# Reshaping an antibody interface with Hfq, round by round

The starting design was an antibody Fv modelled against strands and loops of the RNA-binding protein Hfq from an unclassified Hydrogenobaculum. Every structure and outcome described here was predicted by computer, and none has been tested in the laboratory.

Target sequence: MTENLQDKILEDAKEKGIEVVIYLTRGNRIVGKVLDQDKYTVLLKSESGTNLIYKHAISTVVIEEASEN

Starting design: VH: EVQLVESGGGLVQPGGSLRLSCAASGFTYKFGLTHWVRQAPGKGLEWVGAINMSAGVTNYADSVKGRFTISADTSKNTAYLQMNSLRAEDTAVYYCAREGSKYYLGVLQYWGQGTLVTVSS VL: DIQMTQSPSSLSASVGDRVTITCRASQVIDNKLAWYQQKPGKAPKLLIYAASSLQSGVPSRFSGSGSGTDFTLTISSLQPEDFATYYCQQTDIEPLTFGQGTKVEIK

Predicted complex (target, then binder):
């Protein structure tokens, strides 16, 4: 098991087929499903298409809960 | 059907504190950010900050960092703006606004009526 | 931070006029631009999102155009209820930023 929590969270989201919100250090967000990842990148399917995101550009990864308020 | 209602505005002295509430109802989209936007009398719109209510992730304008804190109570579908160390330049109508679509991030589709905060000696 | 520069700051127009308001971003924001209308004592109301998409319930006389850094809001035939202040806002990165506003007044 890797000690890298980022990789674990992304892999769990990929396996579960759930959407993530990725906050980028640039200050924007991308919402989508994790298709794959490697040591340096995440492949994300969003509404606008498939995005390759470099992990060093990620500030926060959020798994949105499905609860209704 | 979708409603945002701000409350908690009032008159406060410089250096004082005030807490605003933004109660939401009627939402079908639950994963967008809730934003605070203010407008000084006779002036334009200024973004104050935002919260991802489910995750508690926040961000703030530089003008308010360290003085203002945004929080949420998801069981009440309510966001809060805690304002500390208030200054005269914080005098404004404070709006809460919410995104309506995960496909158009940062677009403020829903707005409350605003609540006036006056910071004056 | 992305600065948004609106032009003009105000304009006077008559009912039926074609009105054009411009907005420039200090860096490329693609189509991540919204337009709002605000009447005195009221909250802003979303008109246009994604530079050119008309919000539901907004009259078709409103249109948006542009991409990159230069954007335009057009009102094709001004109506009495359109006298208001208009703001652009970039939706790309936080802090979200607004233009300074354009007040549209009766001539």

Residues are numbered sequentially along each chain, and the antibody's are marked heavy or light. At the start, heavy Leu33 and Leu105 lay against target Arg29, which formed a salt bridge with heavy Glu99. Heavy Lys102 paired with target Glu19, while heavy Asn52 and Val57 met target Tyr23. In CDR-L3, light Asp92, Ile93 and Glu94 engaged target Arg26 and Gly27. Each round began from the best design so far and was compared with it.

## Round 1: heavy F27L

Heavy F27L came out about level with the starting design and was not kept. Neither phenylalanine nor leucine at this CDR-H1 position made lasting contact with Hfq, so exchanging one hydrophobic side chain for another probably mattered little to the interface.

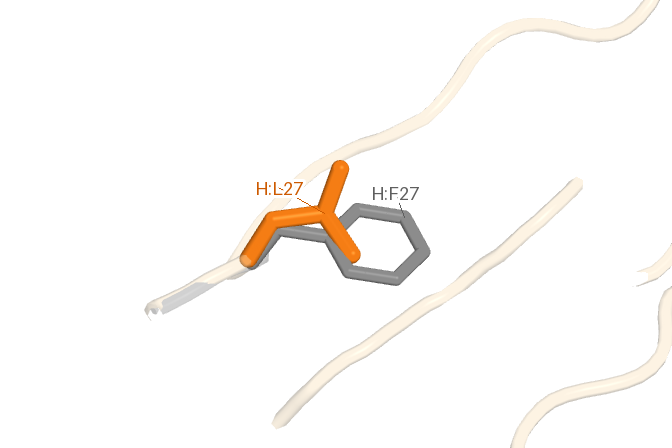
Heavy F27L, with the old side chain in gray and the new in orange; target residues, blue in these close-ups, are too distant to appear here. Dashes in these pictures mark polar contacts in a single prediction; the text follows the consensus of the predictions, so the two can differ.

## Round 2: heavy Y103V

Heavy Y103V underperformed in silico. The CDR-H3 tyrosine had rested against target Glu47, whereas the valine variant could not be placed reliably on Hfq. A short, branched side chain may have lacked the reach to preserve that contact.

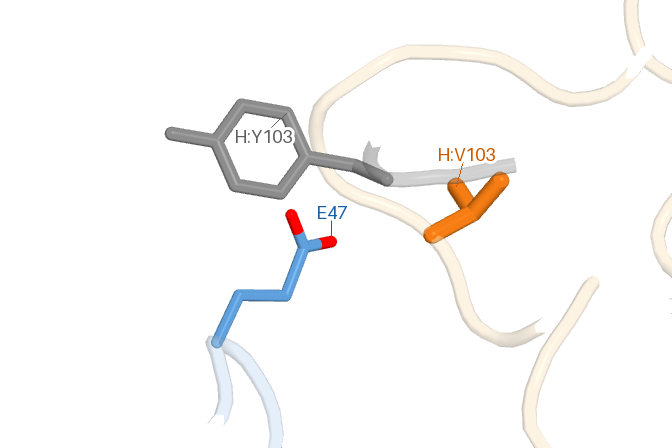
Heavy Y103V beside target Glu47.

## Round 3: heavy Y103R

Heavy Y103R left the prediction essentially unchanged. Arginine kept the packing against target Glu47 and added a salt bridge to it. Its length may have let it stand in for tyrosine where valine could not, but pairing the charges brought no clear advantage, and tyrosine stayed.

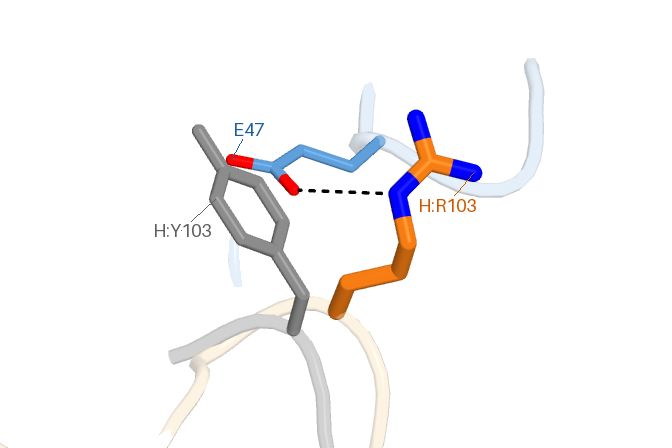
Heavy Y103R beside target Glu47.

## Round 4: heavy A55F and light D92L

Together, heavy A55F and light D92L came out behind in the prediction. Heavy Ala55 had touched target Val62, and light Asp92 had formed a salt bridge with target Arg26. The variant had no dependable placement. Crowding by phenylalanine or a nonpolar leucine facing arginine could have contributed, but their effects could not be separated.

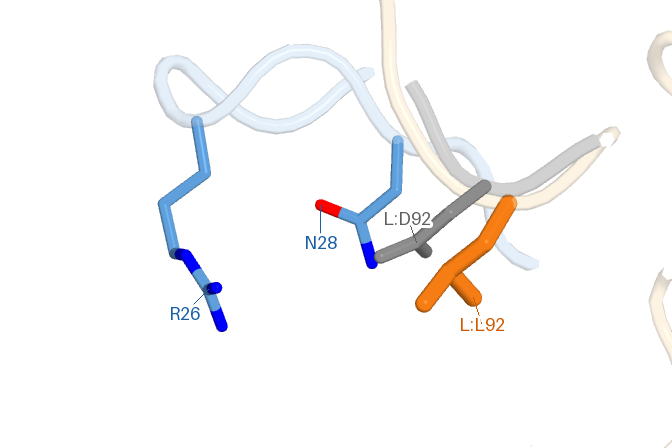
Light D92L with target Arg26 and Asn28.

## Round 5: heavy K30Y and L105W

The pair heavy K30Y and L105W underperformed in silico. Heavy Lys30 had contacted target Ser67, while heavy Leu105 lay across target Arg29 and Val31. With both aromatic replacements, the docking became uncertain. Tryptophan may have been too bulky for the leucine's place, although the tyrosine could also have been responsible.

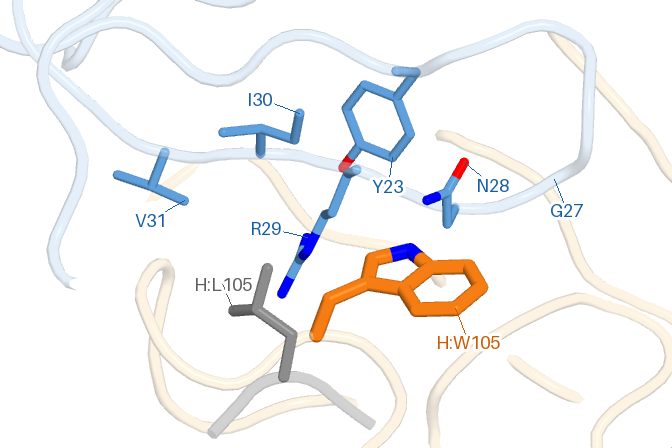
Heavy L105W among target Tyr23 and Gly27 through Val31.

## Round 6: heavy L33H and G106R

Combining heavy L33H with G106R put the design behind in the prediction. Heavy Leu33 had leaned on target Arg29, which heavy Gly106 only grazed. The new contacts could not be established, but a polar ring and an added positive charge were plausibly poor neighbours for that arginine.

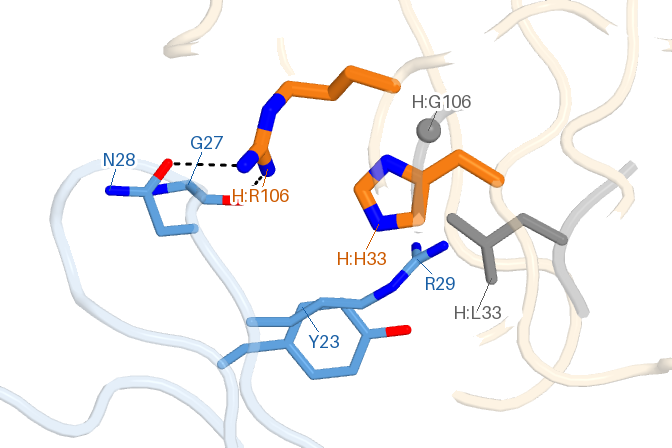
Heavy L33H and G106R with target Tyr23, Gly27, Asn28 and Arg29.

## Round 7: heavy F27R, Y103S and L105F

A variant with heavy F27R, Y103S and L105F underperformed in silico. Beforehand, heavy Phe27 had no persistent partner on Hfq, heavy Tyr103 met target Glu47, and heavy Leu105 met target Arg29 and Val31. No trustworthy arrangement emerged afterwards. Shortening heavy residue 103 echoed round 2, but no single substitution could be blamed.

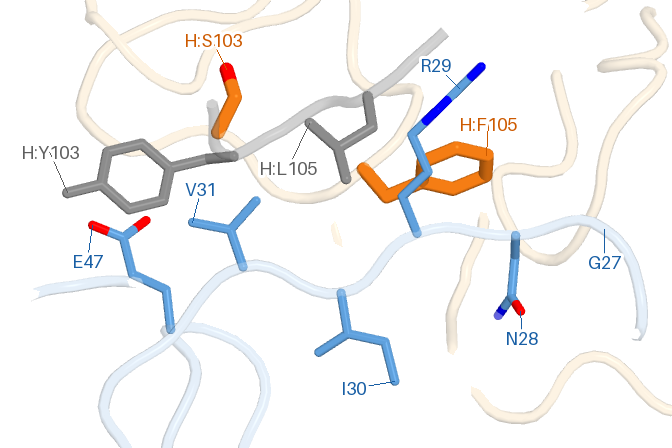
Heavy L105F and Y103S with target Gly27 through Val31 and Glu47.

## Round 8: heavy L105R and G106A, light D92H

Heavy L105R and G106A, made with light D92H, came out behind in the prediction. The original heavy residues had sat by target Arg29, and light Asp92 had paired with target Arg26. The variant's position was unresolved. Adding a positive charge and removing a negative one may have been unfavorable opposite these arginines.

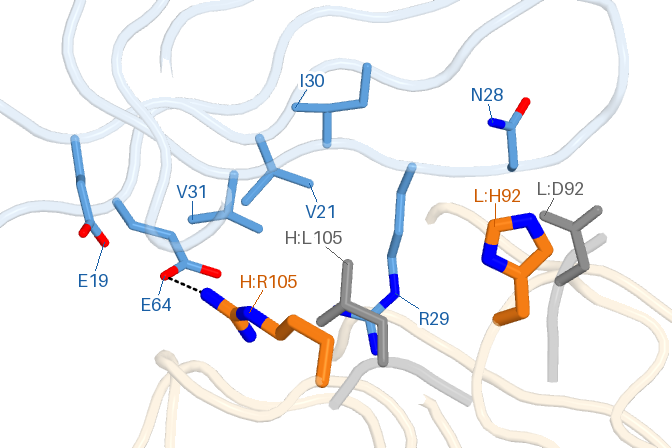
Heavy L105R and light D92H with target residues including Asn28, Arg29 and Val31.

## Round 9: light D92N

On its own, light D92N roughly tied with the starting design and was not adopted. The salt bridge to target Arg26 gave way to a glancing contact with target Asn28, and light Ile93 also lost its packing against target Arg26. That salt bridge therefore seemed dispensable here, at least with a polar replacement of similar size.

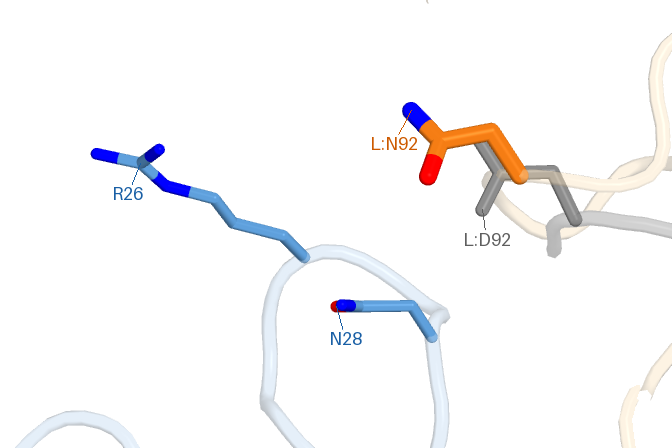
Light D92N near target Arg26 and Asn28.

## Round 10: heavy G106P

The single substitution heavy G106P underperformed in silico. Glycine had only brushed target Arg29, yet with proline the complex could not be modelled with confidence. So faint a contact explained little; proline may instead have restricted a backbone shape that CDR-H3 needed.

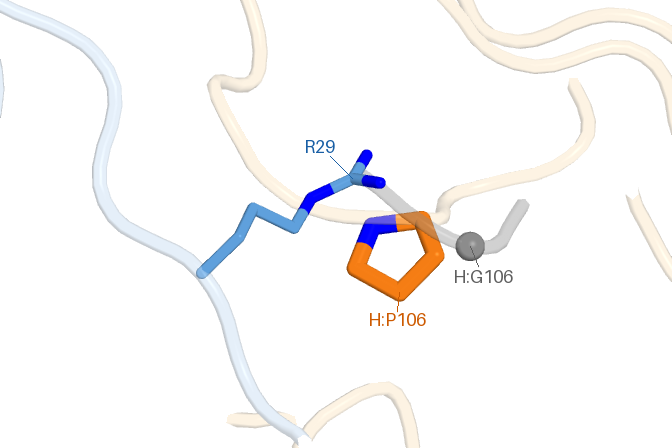
Heavy G106P near target Arg29.

## Round 11: heavy L33F

With heavy L33F, the design came out behind in the prediction. Leucine had fitted against target Arg29, while the phenylalanine variant found no convincing fit. Since both are hydrophobic, the result suggested that size or shape mattered at this position.

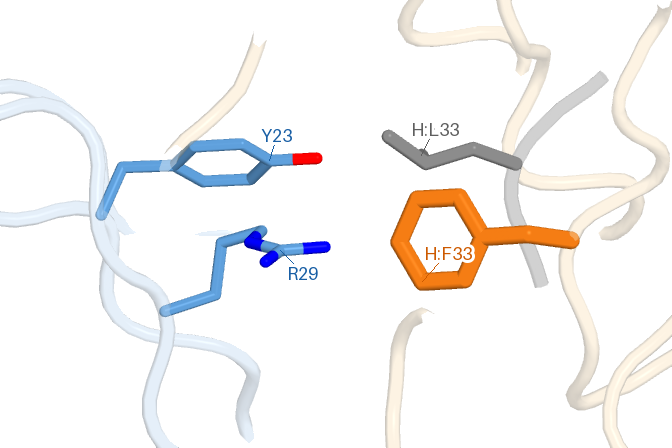
Heavy L33F with target Tyr23 and Arg29.

## Round 12: heavy L33K, A55Q and V57D

Heavy L33K, A55Q and V57D jointly underperformed in silico, leaving the starting design as the best so far. The original side chains had touched target Arg29, Val62 and Tyr23, respectively, and their replacements could not be located reliably. Making this nonpolar set charged or polar probably sacrificed useful packing.

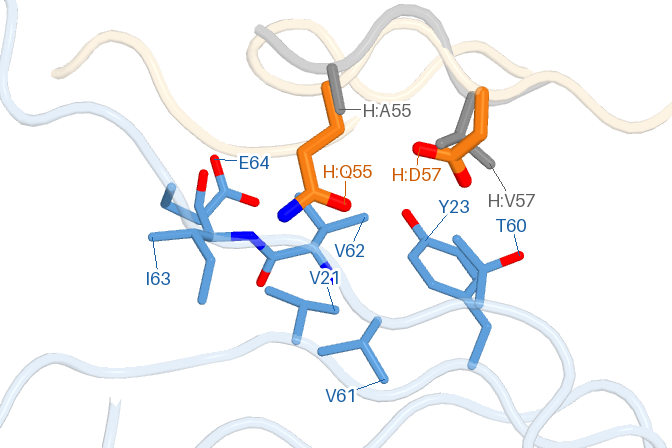
Heavy V57D and A55Q, with the variant laid onto the earlier design's pose, near target Val21, Tyr23 and Thr60 through Glu64.

## Round 13: heavy F31L, light D30N and E94M

Heavy F31L with light D30N and E94M outperformed the starting design in silico, and all three were carried forward. Heavy Leu31 kept the phenylalanine's contact with target Glu64 and also reached target Val21. Light Met94 preserved the backbone hydrogen bond to target Gly27 and added packing against target Arg29. Light residue 30 had no stable contact in either form, and heavy Asn52 lost its hydrogen bond to target Tyr23.

The added packing by leucine and methionine may have outweighed that loss, though no substitution was tested alone.

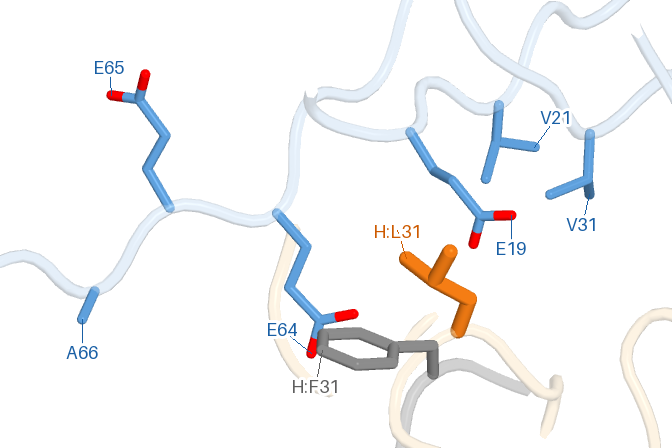
Heavy F31L with target residues including Val21 and Glu64.

## Round 14: heavy G32E

Heavy G32E came out ahead in the prediction and joined the best design so far. Neither glycine nor glutamate held a steady contact with Hfq, but the antibody shifted. Heavy Leu33 moved from target Arg29 to Tyr23, heavy Lys102 gained a backbone hydrogen bond with target Arg29, and heavy Tyr103 gained a hydrogen bond to target Glu19. Meanwhile, heavy Val57 left target Tyr23 and heavy Leu105 left target Val31.

The benefit thus appeared indirect, perhaps arising from a change in the shape of CDR-H1 once its flexible glycine was replaced.

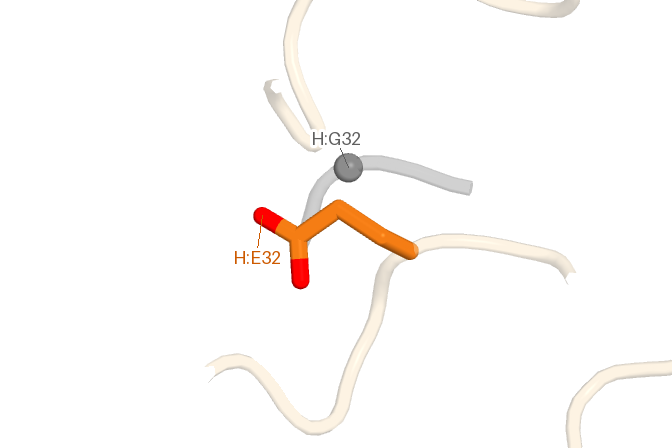
Heavy G32E, with no target residue near enough to be drawn.

## Round 15: heavy S101H and Y103A

Heavy S101H and Y103A underperformed the best design so far in silico. Heavy residue 101 traded a faint contact with target Arg29 for one with Glu47. Heavy Ala103 also met target Glu47, giving up the tyrosine's hydrogen bond to target Glu19 and its packing against Glu19 and Val31.

Heavy Leu33, Val57 and Leu105 regained their starting contacts, while heavy Lys102 lost its hold on target Arg29 and Val31. The pair seemed to undo the preceding shift.

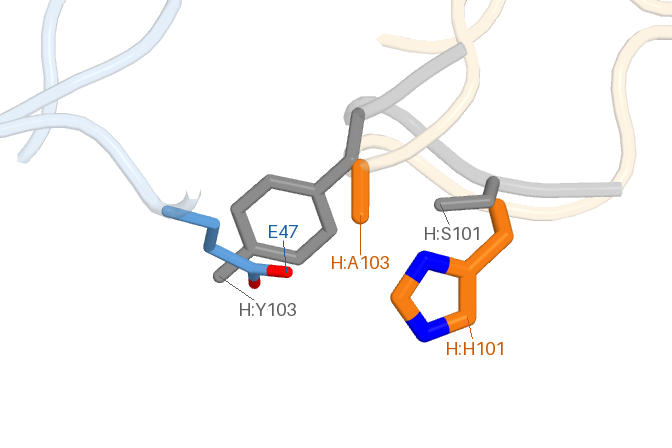
Heavy Y103A and S101H near target Glu47, with the old binder laid onto the new pose.

## Round 16: heavy Y104R

Heavy Y104R came out behind in the prediction. Tyrosine had only skimmed target Arg29, and arginine found no lasting partner. As in round 15, heavy Leu33, Val57 and Leu105 reverted to their starting contacts, and heavy Lys102 let go of target Arg29 and Val31. The ring may have supported the shifted arrangement, or the new charge may have been repelled by target Arg29.

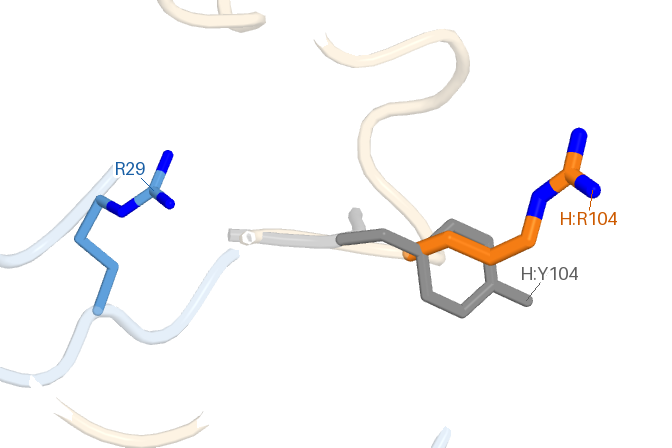
Heavy Y104R near target Arg29.

## Round 17: heavy N52M, Y103K and Y104D

Heavy N52M, Y103K and Y104D underperformed in silico by a wide margin. Heavy Asn52 and Tyr104 had made marginal contacts with target Val62 and Arg29, respectively, while heavy Tyr103 had engaged target Glu19 and Val31. No credible placement remained. Removing both CDR-H3 rings was a plausible cause, though the methionine could have contributed.

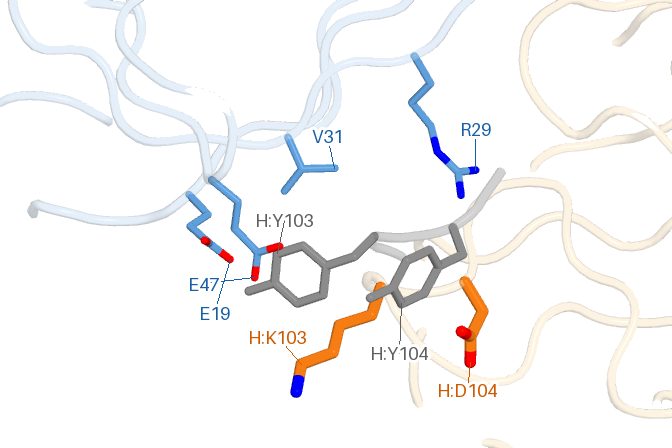
Heavy Y103K and Y104D, with the variant laid onto the earlier design's pose, near target Glu19, Arg29, Val31 and Glu47.

## Round 18: heavy L105F and light I93S

Heavy L105F and light I93S came out ahead in the prediction, and both were kept. Where heavy Leu105 had touched only target Arg29, phenylalanine spread across Gly27, Asn28 and Arg29. Light Ser93 retained the isoleucine's contact with target Arg26 but released Gly27, possibly making room for the ring.

The antibody shifted again, gaining backbone-mediated hydrogen bonds from heavy Ser101, Tyr103 and Tyr104 to target Arg29, Ser48 and Glu47, respectively. Heavy Leu31 left target Glu64, and heavy Leu33 and light Met94 left target Tyr23. Heavy L105F had also been in the variant that fell behind in round 7, a reminder that a combination's outcome need not apply to each member.

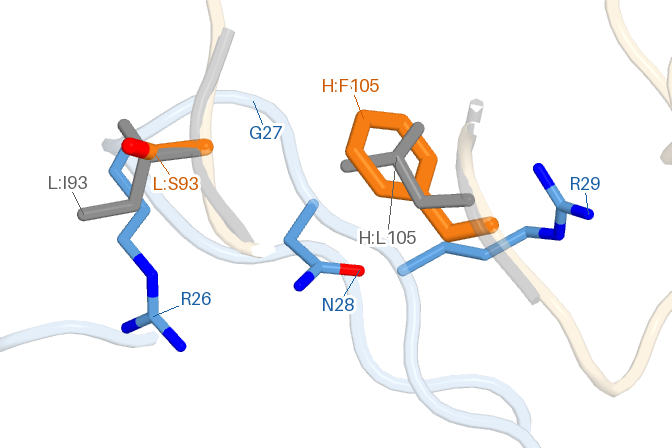
Heavy L105F and light I93S with target Arg26 through Arg29, with the old binder laid onto the new pose.

## The resulting design

The best design overall came from round 18 and carried heavy F31L, G32E and L105F with light D30N, I93S and E94M. It far outperformed the starting design in silico, although confidence in its predicted interface was moderate.

Final sequence: VH: EVQLVESGGGLVQPGGSLRLSCAASGFTYKLELTHWVRQAPGKGLEWVGAINMSAGVTNYADSVKGRFTISADTSKNTAYLQMNSLRAEDTAVYYCAREGSKYYFGVLQYWGQGTLVTVSS VL: DIQMTQSPSSLSASVGDRVTITCRASQVINNKLAWYQQKPGKAPKLLIYAASSLQSGVPSRFSGSGSGTDFTLTISSLQPEDFATYYCQQTDSMPLTFGQGTKVEIK

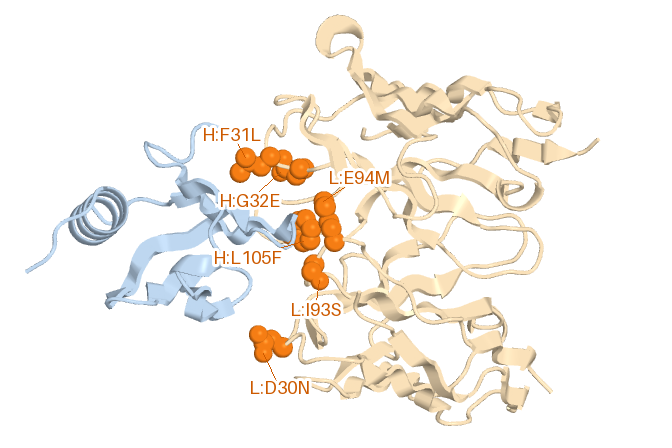
The whole final complex, with Hfq in pale blue, the antibody in pale orange and side chains that differ from the start as orange spheres.

## What the predictions favored against Hfq

The predictions favored an interface centred on target Arg29. It took a salt bridge from acidic heavy Glu99, packing from hydrophobic heavy Leu31 and Phe105, and backbone hydrogen bonds involving heavy Leu31, Ser101 and Lys102. A positive side chain at heavy 102 complemented target Glu19. Tyrosines at heavy 103 and 104 supplied both packing and hydrogen bonds, between them covering target Glu19, Val31, Glu47 and Ser48.

On the light chain, Asp92, a small Ser93 and a nonpolar Met94 met target Arg26 through Asn28, although asparagine had been tolerated at light 92 in the starting design. Polar light Asn31 and Lys32 hydrogen-bonded to target Ser48 and Asn51, respectively. Glutamate was preferred to glycine at heavy 32 despite making no steady contact.

Single substitutions argued against phenylalanine at heavy 33, valine at heavy 103, arginine at heavy 104 and proline at heavy 106. More tentatively, the combined substitutions favored keeping the CDR-H3 tyrosines and avoiding extra positive charge around target Arg29.